# Antibody Fv variants against a Myxococcota SCP-2 family protein

A phenylalanine on a helix, with a leucine beside it, forms the hydrophobic centre of the site studied here. The target is an SCP-2 sterol transfer family protein from Myxococcota, and the binder is an antibody Fv. All structures and binding outcomes below are computed predictions, not measurements.

Target sequence: MPYTFLSDEWFAEVDQLVAAAGDLQIPAAMKAVEVNVTVKSATGETPLFMKDGLFTRGHQPAATTTLTLSADLARKIFVDGDAAAGVQAFLTGEIQVDGDLAKLVAMQTVEPSEPQKRLTQRIAAITT

Starting design: VH: EVQLVQSGAEVKKPGSSVKVSCKASGGSFSLHPISWVRQAPGQGLEWMGVILPVLGATNYAQKFQGRVTITADESTSTAYMELSSLRSEDTAVYYCARRELKPPGLEYWGQGTLVTVSS VL: NFMLTQPHSVSESPGKTVTISCTRSSGSIGKKYVQWYQQRPGSAPTTVIYEDNKRPSGVPDRFSGSIDSSSNSASLTISGLKTEDEADYYCQSNDTSIFAMVFGGGTKLTVL

Predicted structure:
Amino acid sequence: MPYTFLSDEWFAEVDQLVAAAGDLQIPAAMKAVEVNVTVKSATGETPLFMKDGLFTRGHQPAATTTLTLSADLARKIFVDGDAAAGVQAFLTGEIQVDGDLAKLVAMQTVEPSEPQKRLTQRIAAITT
Amino acid sequence: EVQLVQSGAEVKKPGSSVKVSCKASGGSFSLHPISWVRQAPGQGLEWMGVILPVLGATNYAQKFQGRVTITADESTSTAYMELSSLRSEDTAVYYCARRELKPPGLEYWGQGTLVTVSS
Amino acid sequence: NFMLTQPHSVSESPGKTVTISCTRSSGSIGKKYVQWYQQRPGSAPTTVIYEDNKRPSGVPDRFSGSIDSSSNSASLTISGLKTEDEADYYCQSNDTSIFAMVFGGGTKLTVL
């Protein structure tokens, strides 16, 4: 049963999938990255916080890096797992970064763990 | 404050290659995308490609695939554009442009490099 | 992929207002930011509008940008025209499907 990306129901279902996934074996370079994310859509902006490759709602004041992108692009990169689209979108200016760009760039070259890949696939299967 | 200084004008024969340099000063280099854009005499602007220096990641316009190579040297803060198999229609002014990160839609351009391809 | 179409030329008298159009052939213009560049003869282009309607520092407020979703176009408006505004003007937007920057064909503005 698919859920609309970034809806209340989608977040609740993602939380269940994360809880069931257990140890994600997060690579060290990803653990160093805690970023605020602003997702732009036709209806406004959604503030998120990313840690360990996972999102919660709202910006965290302690995080000094903010990533801004469209909802369609956020879906493609973070739900569909298209990392190459992220680099290409940055090259064309479709992703804005305010803060520690160097850490984000370094993280882009890090392969996700197998548990992370499985979780991404399950999240993608429930997302519309 | 950021300045992009390009190499001087060149005269080339058909079939040869040209390599144009673009040196950045007065700001950071490695994290800023550098685009290359050309303009034939009396014509409009034509995007050729872009590089992110820190990763060496590139994207080229389909028209130039196989003939263009864009590189960057972080140690000298210099981007390069090499165009091979030159033809007379490649006669143009070649510009580099550096994208700002804040605001991200703003670009600053080099002075341009005239490349003339003639027999 | 798409094209950005501009009129080849426009002219207007000093002190008047001119609008230069930039029409996107496919896909919504409102989904991607539009930039505008001014190029005086013999000079490199300079940015006069970025992100649809924002001006860089040093660009006079008589330059403004707008988006019209109904005609799928962007516009550069220059009010209070001065002779120094005589230049070529280019719009630019991105094509995400091929990750490319696309320029309009350019518009020569003559101030008579």

Binder residues are marked HC (heavy chain) or LC (light chain), and unmarked residues belong to the target. Numbering is sequential along each chain and follows no antibody scheme.

In the starting model, HC P33, HC V50 and HC L52 cover the central pair, F90 and L91, while HC R99 hydrogen-bonds to its backbone. The light chain makes polar contacts with T92 and E94. Each round modifies the best design so far, the incumbent, and is compared with it.

Round 1. HC K102→N, in CDR-H3, leaves the rank about the same. The lysine's salt bridge to D98 gives way to a glancing contact with V97 and D98, which suggests that this charge pair contributes little. The starting design remains the incumbent.

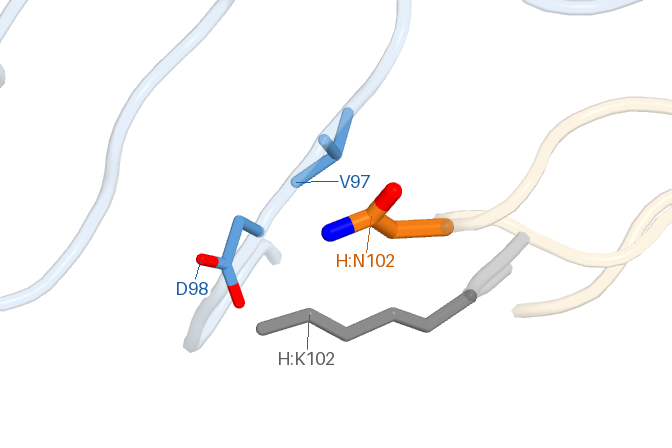
HC K102→N beside target V97 and D98, with the old side chain in gray, the new one in orange and target residues in blue. In every panel, a dashed line is a polar contact in that particular model; a bond that most other predictions lack is treated as absent in the text.

Round 2. With HC L52→F, in CDR-H2, predicted binding is essentially unchanged. Leucine rests on F90, whereas the larger ring also reaches L91, L101 and V105. The wider hydrophobic coverage brings no evident benefit, and leucine stays.

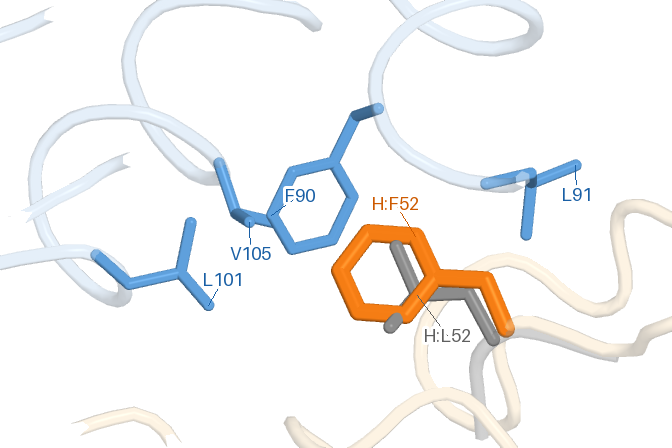
HC L52→F with target F90, L91, L101 and V105.

Round 3. The CDR-H2 substitution HC A57→W ranks far lower. Alanine only grazes V87 and L91, and the tryptophan variant cannot be placed reliably on the target. The indole may be too bulky for this spot, although no dependable contacts confirm it. The variant is dropped.

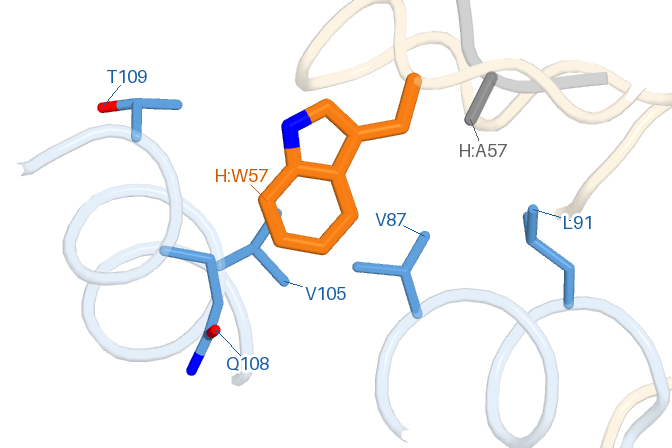
HC A57→W with target V87, L91, V105, Q108 and T109.

Round 4. HC I51→L, also in CDR-H2, ranks level with the incumbent and is not kept. Either isomer merely brushes L91. Nearby, HC R99 trades its bond to the L91 backbone for packing against G93, and HC L31 leaves target L101, with no apparent net effect.

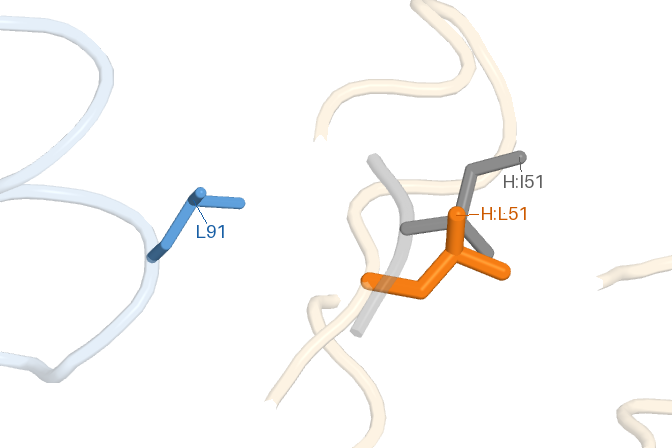
HC I51→L beside target L91.

Round 5. HC L101→T, in CDR-H3, is expected to give a stronger binder. Threonine preserves the leucine's contact with target L101 and adds V97, although HC P104 stops packing against Q96. A shorter, β-branched side chain plausibly fits better against the strand that carries V97. This variant becomes the incumbent.

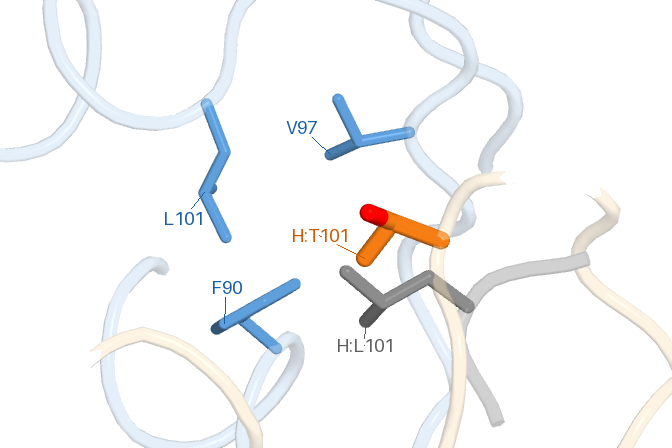
HC L101→T with target F90, V97 and L101.

Round 6. LC Y33→F, in CDR-L1, makes no clear difference to the rank. Tyrosine lies against K40 and T68 and hydrogen-bonds to E45, while phenylalanine, lacking the hydroxyl, settles on S70. Neighbouring light-chain links to K40, S70 and E94 disappear, perhaps offset by heavy-chain gains at L91, Q96 and D98. Tyrosine is retained.

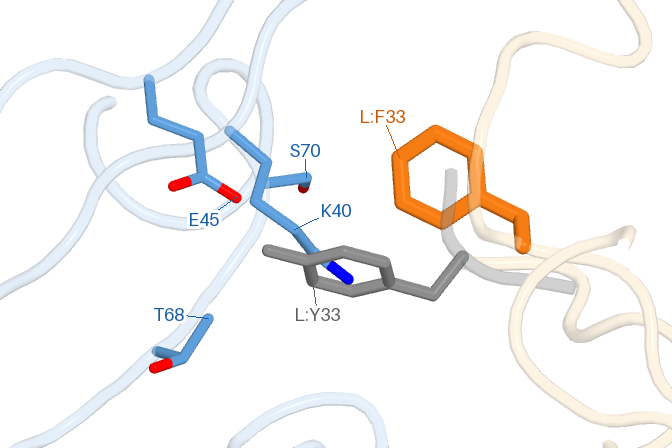
LC Y33→F with target K40, E45, T68 and S70.

Round 7. HC P103→N, in CDR-H3, ranks far higher and is carried forward. Proline has no stable target contact and asparagine only skims Q96, so the benefit appears indirect. HC T101 gains a main-chain hydrogen bond with V97, HC R99 shifts a bond from the backbone of L91 to that of I95, and HC P33 reaches L91. Removing the proline's constraint probably lets the loop align with the target strand.

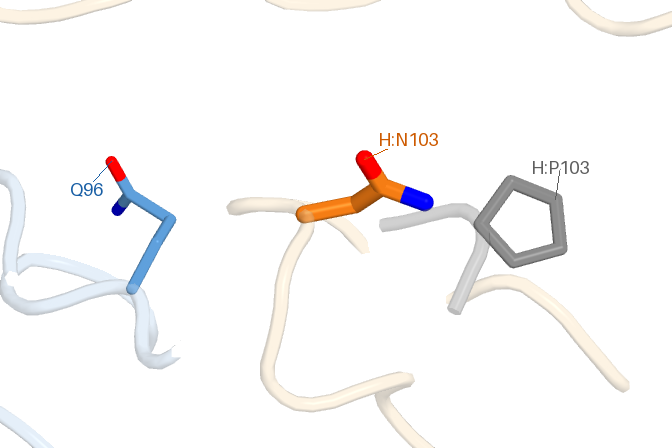
HC P103→N near target Q96, with the old binder laid onto the new pose.

Round 8. HC P33→W, in CDR-H1, is expected to make a much weaker binder. Proline sits directly on F90 and L91, and with tryptophan no trustworthy binding arrangement emerges. The centre of the interface probably lacks room for so large a ring, and proline stays.

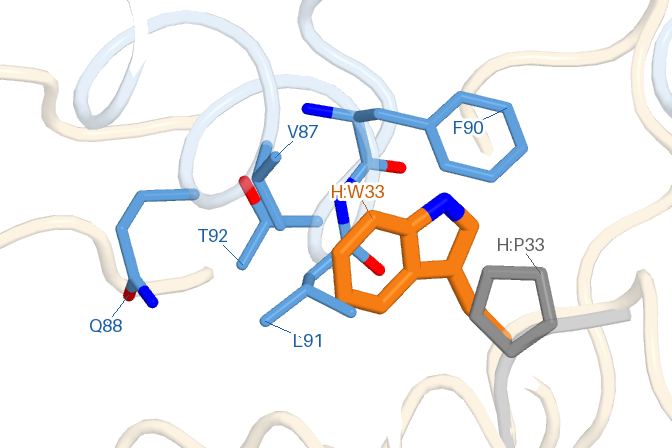
HC P33→W, laid onto the earlier design's pose, with target V87, Q88, F90, L91 and T92.

Round 9. After HC T101→V, the design ranks about where it did. Valine, similar in shape, retains the packing on F90 and target L101 and the main-chain pairing with V97, but loses the hydroxyl's bond to the V97 backbone. Shape therefore seems to matter more here than the hydroxyl. The incumbent keeps threonine.

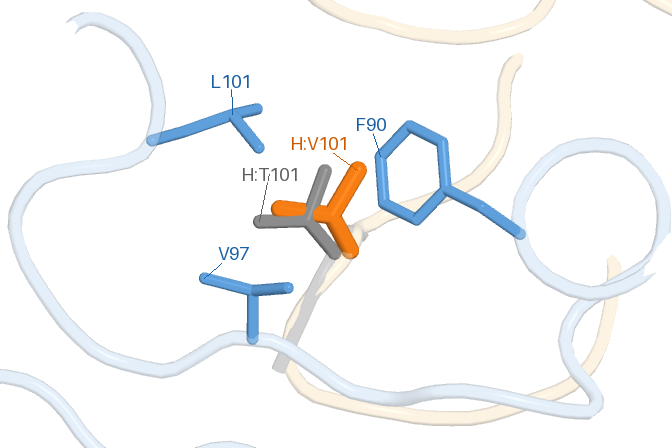
HC T101→V with target F90, V97 and L101.

Round 10. HC A57→F ranks alongside the incumbent and is not adopted. The ring packs against V87, which alanine scarcely reaches, while the backbone of HC T58 loses its bond to Q88. The position thus accepts an aromatic group, suggesting that the difficulty in round 3 lies in tryptophan's greater size or its shape.

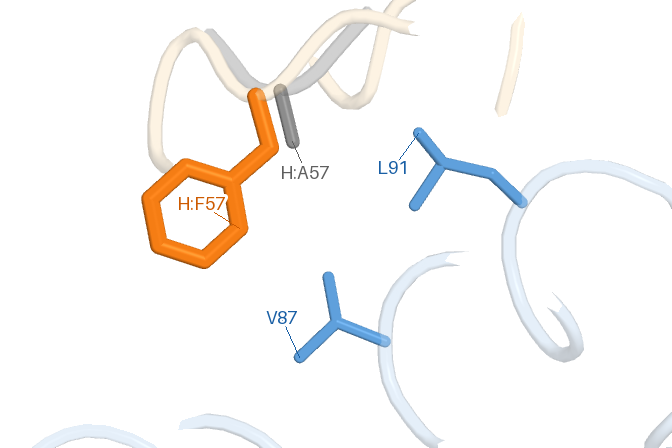
HC A57→F with target V87 and L91.

Round 11. HC A57→I has no appreciable effect on expected binding. Isoleucine also turns the marginal contact with V87 into packing, this time with no loss elsewhere. Extra hydrophobic contact at this spot appears to be worth little, and alanine remains.

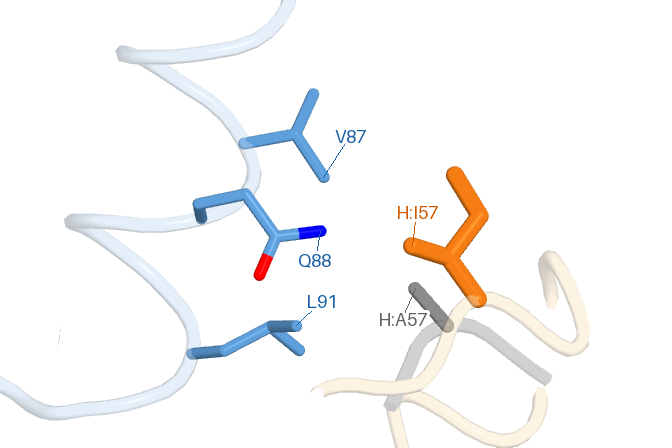
HC A57→I with target V87, Q88 and L91.

Round 12. The CDR-H3 substitution HC R99→W ranks lower and is set aside. Arginine hydrogen-bonds to the backbones of F90 and I95 and lies against G93, whereas tryptophan keeps only the G93 contact. Some light-chain contacts also rearrange, but the likeliest cause is loss of the guanidinium group, which is well suited to bridging backbone carbonyls.

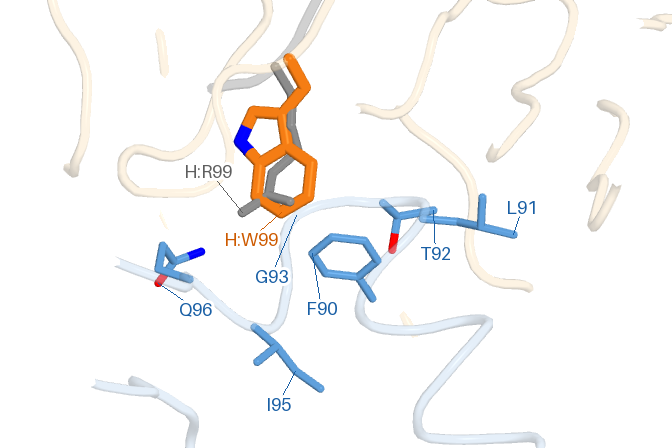
HC R99→W with target F90, L91, T92, G93, I95 and Q96.

Round 13. HC T58→L and HC N59→T, made together in CDR-H2, leave the rank much as it was. HC position 58 bonds to Q88 through its backbone with either side chain, and HC T59 hydrogen-bonds to Q88 where asparagine packs against it. Q88 stays engaged either way, which may explain the tie. Neither substitution is kept.

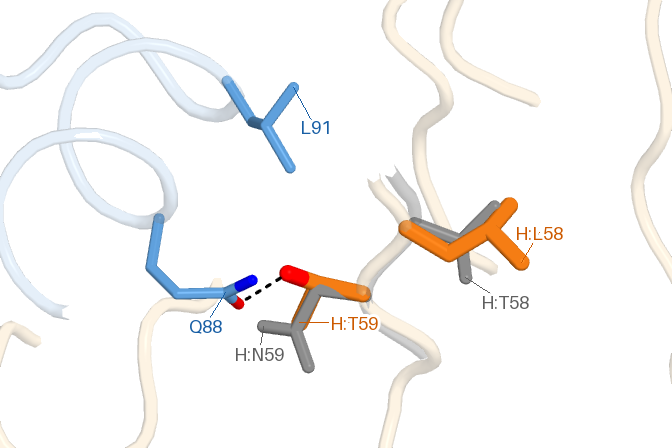
HC T58→L and HC N59→T with target Q88 and L91.

Round 14. Combining HC K102→Y in CDR-H3 with LC D95→R in CDR-L3 gives a variant that ranks far lower. In the incumbent, HC K102 pairs with the V97 backbone and leans on D98, while LC D95 lies at the fringe of E94. The variant has no reliable modelled placement, so contacts cannot explain the drop or assign it to either substitution. Both are discarded.

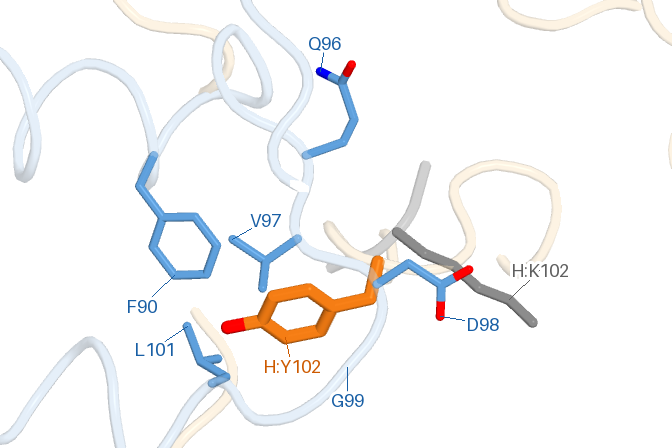
HC K102→Y, laid onto the earlier design's pose, with target F90, Q96, V97, D98, G99 and L101.

Round 15. With HC L31→D in CDR-H1 and LC K31→A in CDR-L1, the design is expected to be a stronger binder. Leucine's packing on target L101 and A102 and lysine's on A42 are lost, and the smaller replacements make only faint contact. Elsewhere, HC L55 gains packing on V87 and HC R99 on F90, while HC N59 loses it on Q88. Trimming the rim may let the centre seat better, though neither substitution can be credited alone. Both pass into the incumbent.

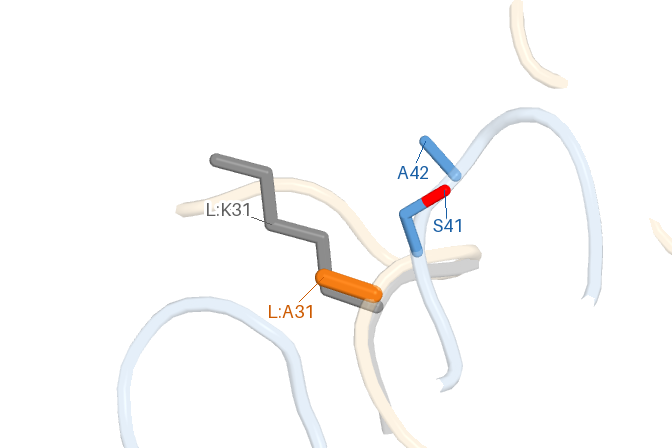
LC K31→A with target S41 and A42.

Round 16. HC R99→M ranks far lower, and arginine stays. Methionine still touches G93 but gives up the packing on F90 and the bonds to the F90 and I95 backbones. Other binder contacts with V87, L91 and T92 also lapse. Together with round 12, this suggests that hydrophobic bulk cannot replace the arginine's hydrogen bonding.

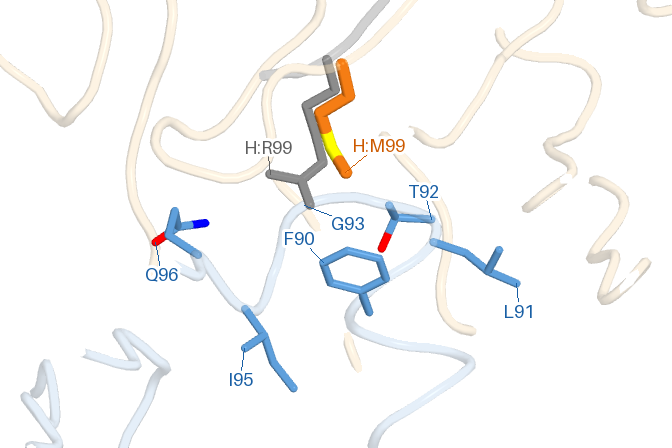
HC R99→M with target F90, L91, T92, G93, I95 and Q96.

The best design overall is the incumbent from round 15, which carries HC L31→D, HC L101→T, HC P103→N and LC K31→A. It ranks far higher than the start, and its interface is predicted with confidence.

Final design: VH: EVQLVQSGAEVKKPGSSVKVSCKASGGSFSDHPISWVRQAPGQGLEWMGVILPVLGATNYAQKFQGRVTITADESTSTAYMELSSLRSEDTAVYYCARRETKNPGLEYWGQGTLVTVSS VL: NFMLTQPHSVSESPGKTVTISCTRSSGSIGAKYVQWYQQRPGSAPTTVIYEDNKRPSGVPDRFSGSIDSSSNSASLTISGLKTEDEADYYCQSNDTSIFAMVFGGGTKLTVL

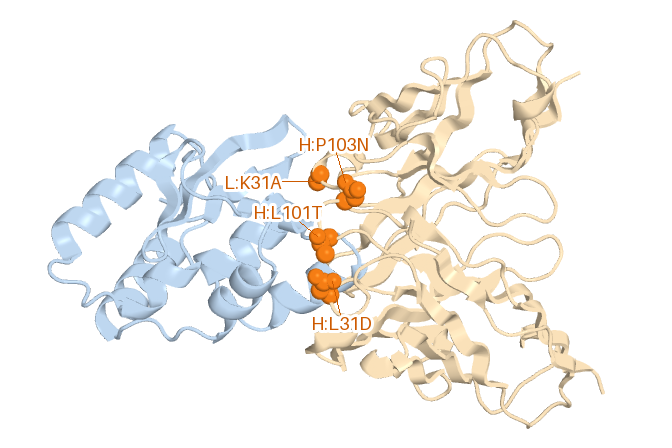
The whole final complex, with the target in pale blue, the binder in pale orange and side chains that differ from the start as orange spheres.

The predictions favor a binder that covers F90 and L91 with compact hydrophobic side chains, here HC P33, HC V50, HC L52 and HC A57, and that engages the target backbone beside them. For that, they favor arginine at HC 99, bridging F90 and I95, and a small β-branched threonine or valine at HC 101. Asparagine in place of proline at HC 103 appears to help CDR-H3 pair with the strand at V97.

Around this core, the model places LC K32 in salt bridges with D72 and E94, LC D52 opposite K40, and LC F99 against A85, Q88 and A89, although these positions are not varied. At the rim, aspartate at HC 31 and alanine at LC 31 are favored as a pair, while added hydrophobic contact from HC 52 or HC 57 brings no predicted gain. The predictions disfavor tryptophan at HC 33 or HC 57, hydrophobic replacements for HC R99, and tyrosine at HC 102 combined with arginine at LC 95.